User: The target is a PqqD family protein from the Bacteroidota/Chlorobiota group.

Target sequence: MMMRQFEVPGYAAVSDTGFVFLGNTGETFNMNELAKEIYEQFKLHKNTDDIFNYVLENYEVDRQTFERDFDDFINRLLSFGLVKEL

Starting nanobody, numbered sequentially: EVQLVESGGGLVQAGGSLRLFCAASGFTVRRYEMAWLRQAPGKRREWVALITIRGRIYYADSVKDRFTISRDNAKNTVSLQMNSLKPEDTAIYFCARHGLIGFDLWGQGTQVTVSS

In silico complex, binder last:
Amino acid sequence: MMMRQFEVPGYAAVSDTGFVFLGNTGETFNMNELAKEIYEQFKLHKNTDDIFNYVLENYEVDRQTFERDFDDFINRLLSFGLVKEL
Amino acid sequence: EVQLVESGGGLVQAGGSLRLFCAASGFTVRRYEMAWLRQAPGKRREWVALITIRGRIYYADSVKDRFTISRDNAKNTVSLQMNSLKPEDTAIYFCARHGLIGFDLWGQGTQVTVSS
């Protein structure tokens, strides 16, 4: 997995129930608990390898399944404007 | 193949109780955030209850203190105990799996009808 870094735009907000709000467009997105934790790691400027290892250490996930889901998640975040790649 | 199947719906008098069940196959409910949602005639589908991977539980304000979500990891099921039912609880109830973004797997739904 290639190391990648992302930033979260300042107008994005995450609620306790997993909604993410983009203040500049008014769009909302539903993230589950794991997705919210991953998104917070991007706010802390963690790279993809660090986040991947964090999830494997703290969640009972299948490695290969999560690898695919994580890649898809990143692509969806990029397409929605919820992150920018550095 | 992954699947969710709801059961336990039916007709009940106001003030009564029902327990809904959601059986999962092809994946383990323990590894996912699971939810119950409902859709009343002519209304948008709304979430009702959520149970996270780590077991944290959230309820919509309209059902708080009346409904209880639970997860049985051994039976691979999620259930919804509904007490003090009101006519406005009448809806099709759906079990759903919450992916990283949005719900990515749905059951067919089970009808709950609360008569006054």

Advisor: All structures and outcomes here are computed predictions, and none has been measured in an experiment.

User: What does H98N do in the nanobody's CDR3?

Advisor: It is strongly disfavored by the calculation. H98 lies against the target's N30, M31 and N32, where a strand runs into a loop, and its backbone hydrogen-bonds to N32. With asparagine, the nanobody can no longer be placed reliably. The smaller amide probably cannot replace the ring's packing. The starting design remains the template, the best design so far.

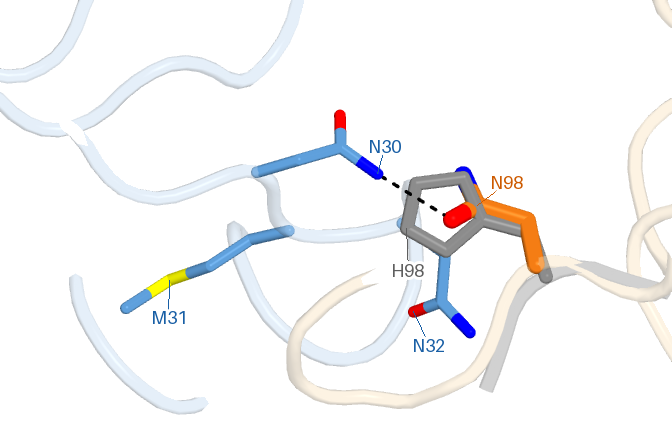
H98N beside the target's N30, M31 and N32, with the old side chain gray, the new one orange and target residues blue. Throughout, dashed lines are the polar contacts of just the one model drawn; the discussion ignores those that don't recur across predictions.

User: What about Y58G in CDR2?

Advisor: The modelled interaction gets stronger, and this variant becomes the template. The tyrosine only grazes the target's D16, and glycine makes no lasting contact. Elsewhere, the binder's R31 loses its salt bridge to the target's E60. These contacts do not explain the gain.

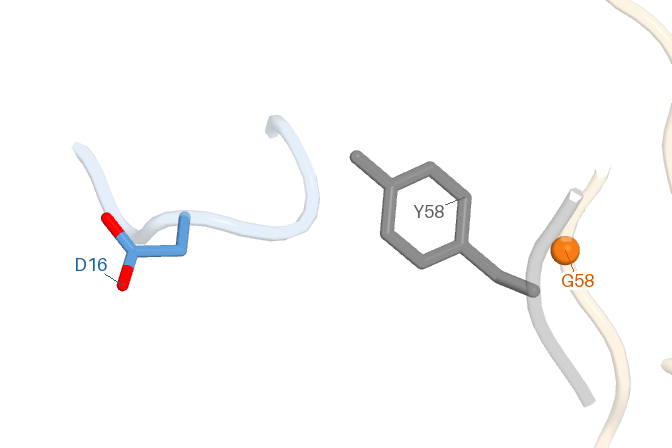
Y58G, shown with the target's D16.

User: And R31H in CDR1?

Advisor: This replacement is predicted to boost binding and is carried forward. In the template, R31 hardly reaches the target's E60 and D62, whereas histidine rests against E60, V61 and D62. A compact ring seems to fit this loop better than a long, flexible chain, even though the acidic surroundings might suggest arginine.

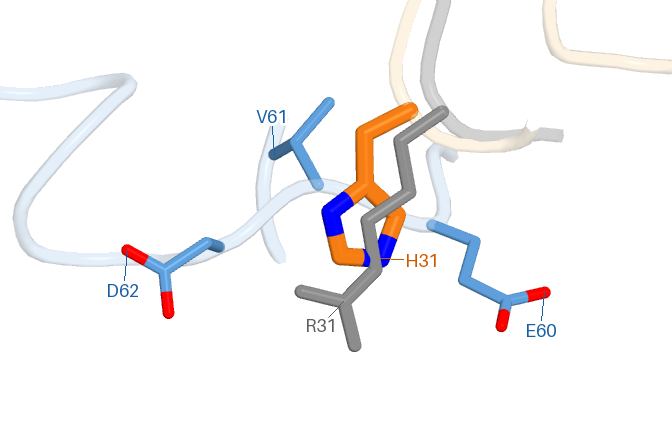
R31H at the target's E60, V61 and D62.

User: How does E33V fare, also in CDR1?

Advisor: It is a much poorer predicted binder, so glutamate stays. The binder's E33 packs against the target's N32 and hydrogen-bonds to the backbone of the target's own E33, at the start of a helix. Valine yields no dependable binding arrangement. Exposed backbone NH groups at helix starts welcome a carboxylate, and valine's side chain has no acceptor to offer.

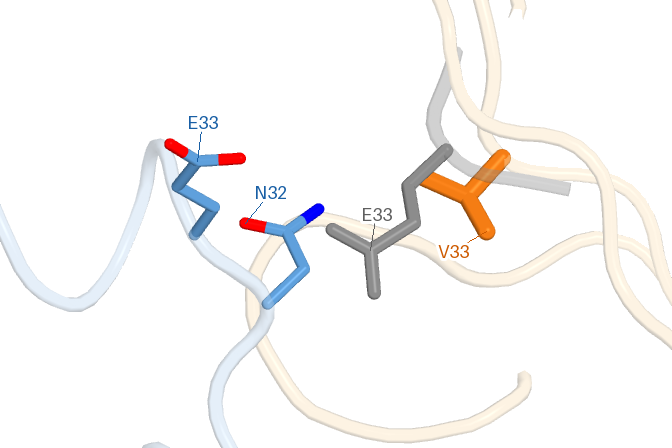
The binder's E33V near the target's N32 and E33.

User: What happens with R54Y in CDR2?

Advisor: The calculation disfavors it heavily, and the template is unchanged. R54 lies along the target's Y59 and hydrogen-bonds to the backbone of N58, at a helix end. With tyrosine, the position of the nanobody becomes uncertain. A flexible, positive side chain may suit this acidic neighborhood better than a rigid, neutral ring.

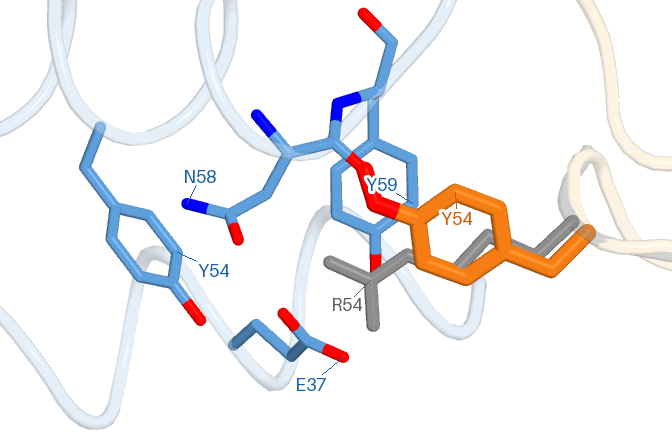
The binder's R54Y with the target's E37, Y54, N58 and Y59.

User: Next door, what does I53V do?

Advisor: The modelled interaction gets much weaker, so isoleucine is retained. I53 touches both L34 and Y59 of the target, while valine reaches only Y59. The replacement removes just one carbon, but that length appears necessary to bridge the two hydrophobic side chains.

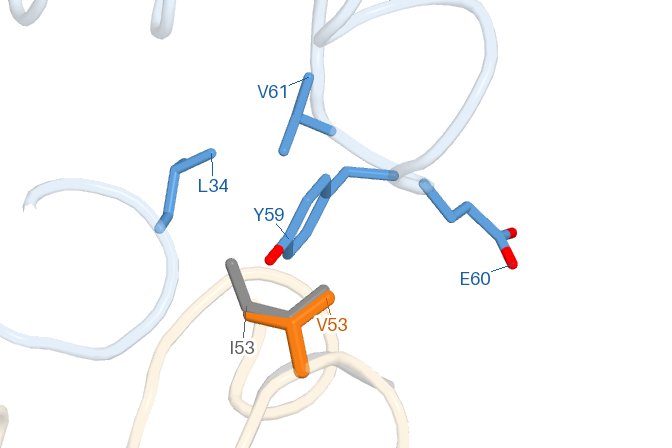
I53V among the target's L34, Y59, E60 and V61.

User: Back at position 31, what about H31S?

Advisor: This variant is expected to be a weaker binder, and H31 stays. Serine hydrogen-bonds to the backbone of the target's E60 and still touches V61, but gives up the ring's packing against E60 and D62. Covering the loop seems to be worth more than the new hydrogen bond.

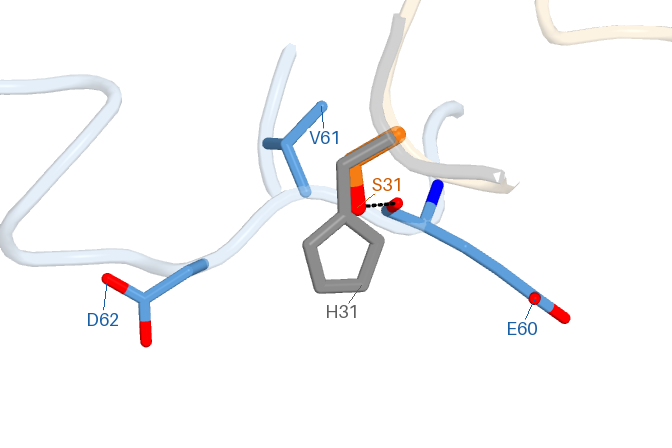
H31S facing the target's E60, V61 and D62.

User: How does G102D in CDR3 turn out?

Advisor: It is favored by the calculation and joins the template. G102 pairs backbone to backbone with N30 on the target's strand. Aspartate preserves that bond, adds another to the N30 backbone and packs against F29, which the binder's I101 now touches too. A short polar side chain plausibly secures CDR3 along the strand.

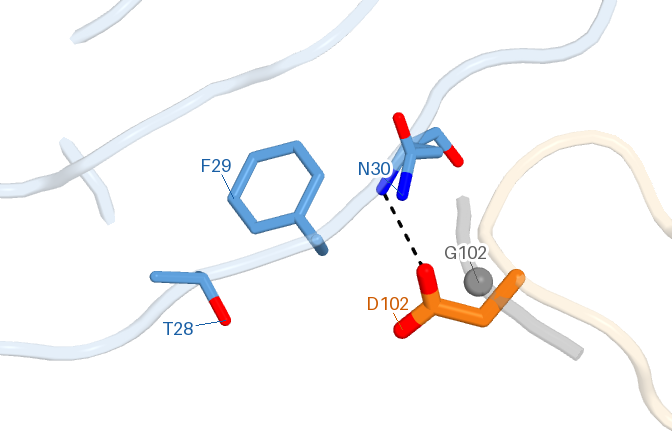
G102D alongside the target's T28, F29 and N30.

User: What is the effect of E33R on the nanobody?

Advisor: It is predicted to diminish binding sharply and is not adopted. The glutamate's packing on the target's N32 and its bond to the target's E33 backbone give way to an unreliable model of the complex. Arginine might look attractive near an acidic residue, but the partner here is the backbone, which probably needs an acceptor that arginine's side chain lacks.

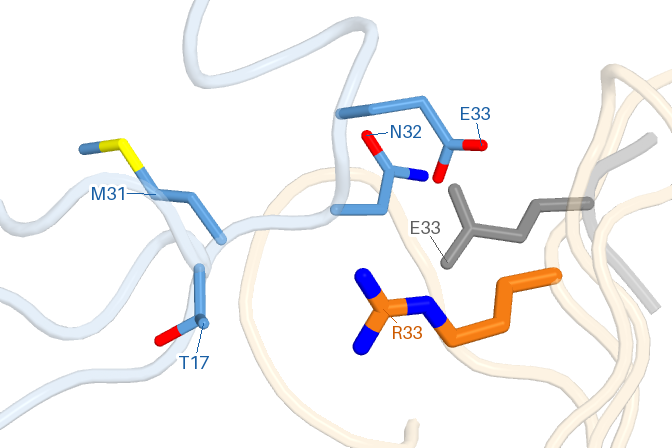
The binder's E33R with the target's T17, M31, N32 and E33.

User: What about Y32R+R54G+L100D, spanning all three CDRs?

Advisor: The combination is a far poorer predicted binder, and none of it is kept. In the template, Y32 just brushes the target's T65, and R54 contacts N58 and Y59. L100 pairs with the N32 backbone and nestles among the helical residues L34, A35, D69 and F73. The variant has no well-defined placement. Putting aspartate in a largely hydrophobic pocket beside D69 is a plausible cause, as is removing the side chain at 54, but their effects cannot be separated.

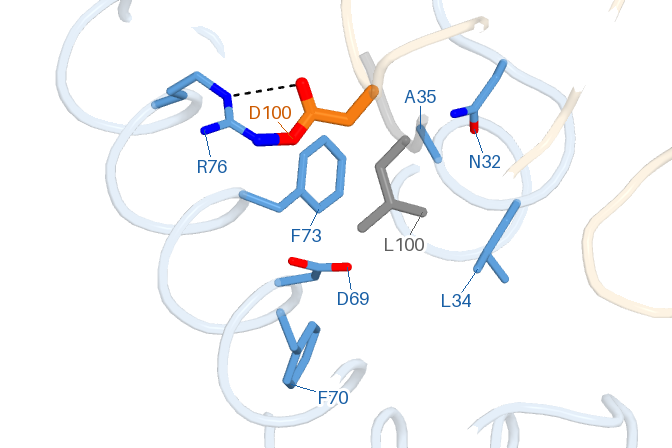
L100D amid the target's N32, L34, A35, D69, F70, F73 and R76.

User: And T28A+R54K+F103Y?

Advisor: This is a better predicted binder, so all three replacements enter the template. Binder positions 28 in CDR1 and 103 in CDR3 have no persistent target contact before or after. Lysine at 54 keeps the positive charge and the packing on the target's Y59, but loses the contacts with N58. The contacts leave the improvement unexplained, and no single replacement can be credited.

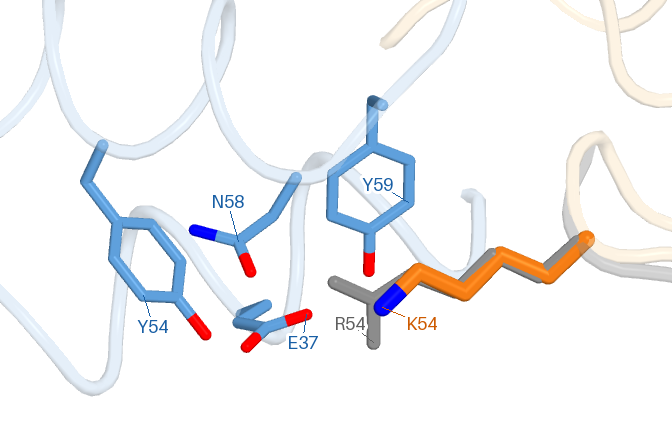
The binder's R54K near the target's E37, Y54, N58 and Y59.

User: What does G99P do in CDR3?

Advisor: The modelled interaction weakens greatly, and glycine stays. Both residues make a backbone hydrogen bond to the target's N32. With proline, the binder's K54 and H98 gain bonds to the target backbone at N58 and N30, and L100 reaches I38, while I53 loses L34. That lost contact echoes I53V, but the contacts alone do not account for the drop. The loop may need glycine's small size or conformational freedom.

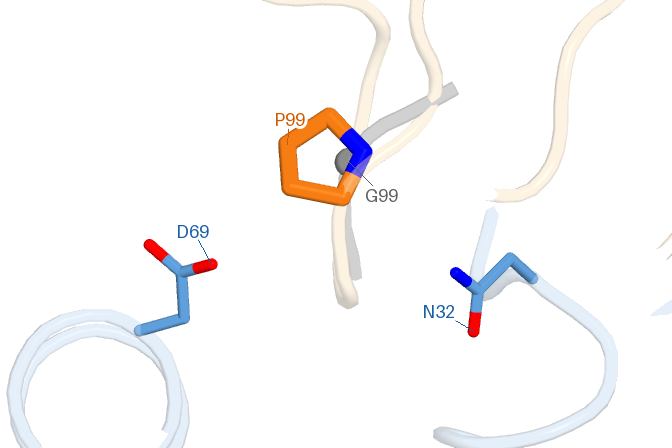
G99P next to the target's N32 and D69.

User: How about R56I+H98R+L100W?

Advisor: This variant is expected to be a much weaker binder and is set aside. In CDR2, R56 forms a salt bridge with the target's E33, although it also sits near the like-charged K36. H98 rests on the target's N30 and N32, and L100 occupies the pocket between helices. After the replacements, no trustworthy complex emerges. Losing the salt bridge, losing the histidine ring or crowding the pocket with tryptophan could each contribute.

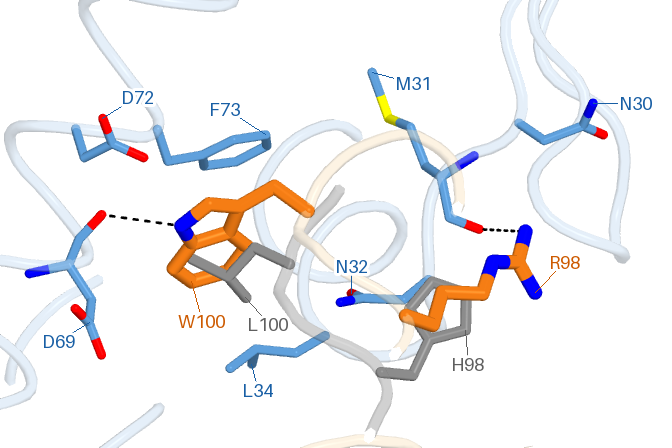
L100W and H98R with the target's N30, M31, N32, L34, D69, D72 and F73.

User: What happens with G99T?

Advisor: The calculation strongly disfavors it, leaving the template as it is. The backbone bond to the target's N32 survives, the binder's L100 gains contact with I38, and its D102 forms a salt bridge with R76. Those additions do not explain the result. Since threonine and proline both fare badly, this stretch of CDR3 probably works best without a side chain at 99.

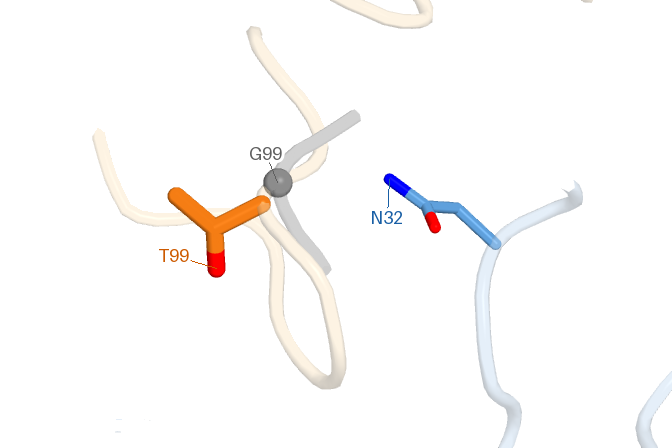
G99T beside the target's N32.

User: And L100Y on its own?

Advisor: It is predicted to diminish binding, so leucine remains. Tyrosine keeps the backbone pairing with the target's N32 and the packing on L34, A35, D69 and F73, and also reaches F66. The binder's H98 gains a bond to the N30 backbone and I101 touches F80, but R30 stops packing on E60 and D102 on F29. The larger ring seems to fit at the cost of shifting contacts elsewhere.

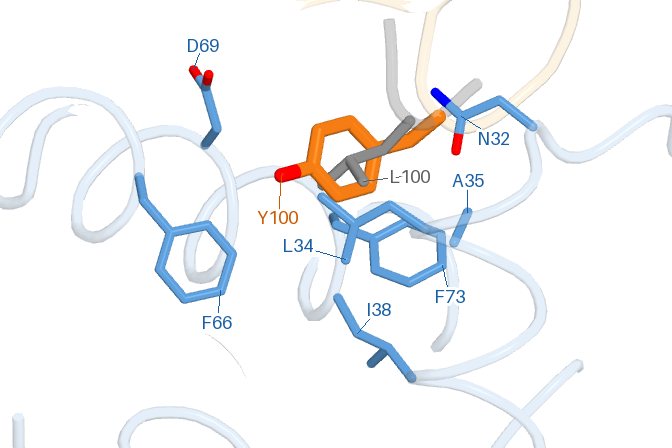
L100Y among the target's N32, L34, A35, I38, F66, D69 and F73.

User: What does D102Y do?

Advisor: It gives a much poorer predicted binder, and aspartate is kept. Tyrosine packs against and hydrogen-bonds to the target's R76 on a helix, abandoning F29 and the bonds to N30. The binder's H98 also loses its packing on N30. Glycine and aspartate both maintain the strand pairing, so the bulky ring likely pulls CDR3 away from it.

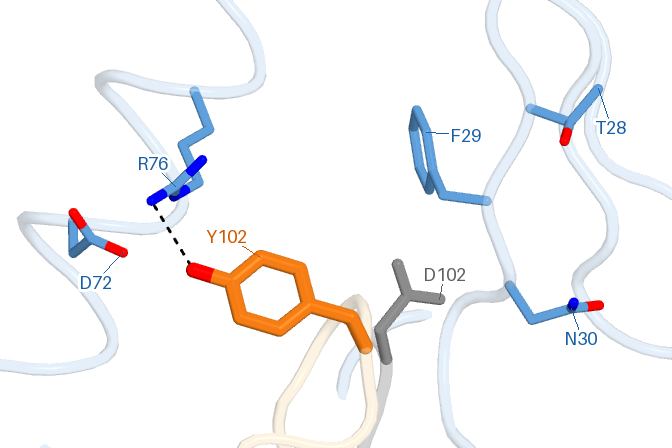
D102Y with the target's T28, F29, N30, D72 and R76.

User: What about E33D in the nanobody?

Advisor: The modelled interaction becomes far weaker, so the template keeps glutamate. Aspartate still packs on the target's N32 but loses the hydrogen bond to the target's E33 backbone. The charge is the same and the chain is one carbon shorter. Together with the valine and arginine variants, this suggests a need for both an acceptor and enough reach.

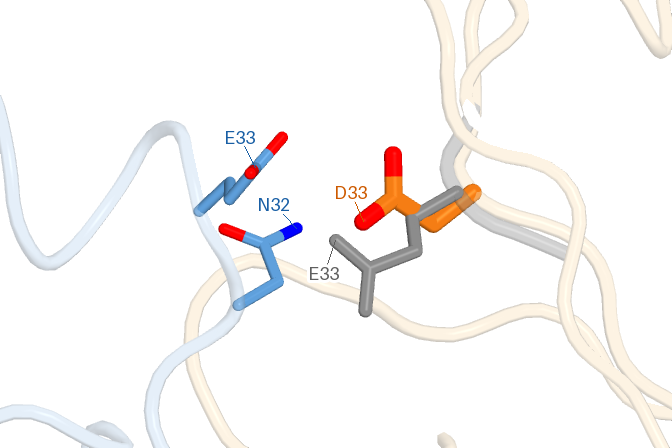
The binder's E33D at the target's N32 and E33.

User: Which design comes out best overall?

Advisor: The one carrying T28A+R31H+R54K+Y58G+G102D+F103Y. It is expected to be a much stronger binder than the starting nanobody, and its interface is modelled with confidence.

Its sequence is: EVQLVESGGGLVQAGGSLRLFCAASGFAVRHYEMAWLRQAPGKRREWVALITIKGRIGYADSVKDRFTISRDNAKNTVSLQMNSLKPEDTAIYFCARHGLIDYDLWGQGTQVTVSS

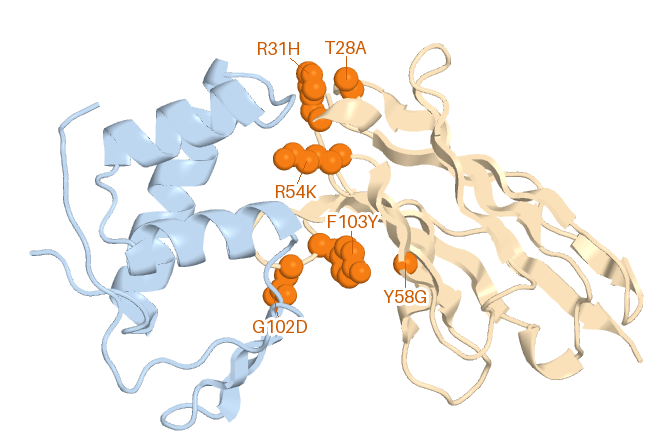
The whole final complex, with the target pale blue, the binder pale orange and side chains that differ from the start as orange spheres.

User: What does this target want from a binder?

Advisor: The predictions favor a CDR3 that follows the target from F29 to N32, held by backbone hydrogen bonds. On the binder, that means histidine at 98, glycine at 99 and a short polar aspartate at 102. Leucine at 100 fills the pocket formed by the target's L34, A35, D69 and F73, while I101, never varied here, covers F29, F73 and R76.

In CDR1, they favor glutamate at 33, long enough to reach the backbone at the target's helix start, and histidine at 31 against the E60 to D62 loop. In CDR2, they favor isoleucine at 53, spanning the target's L34 and Y59, and a flexible positive residue at 54 along Y59. The binder's R30 pairs with the target's E60, and its T52 and R56 engage the target's E33, though none of these was tested alone.

The calculations argue against shortening binder residues 33 or 53, removing the carboxylate at 33, putting asparagine at 98, adding a side chain at 99, or placing tyrosine at 54, 100 or 102. New contacts are no guarantee of better predicted binding, especially when they displace the strand pairing or established packing.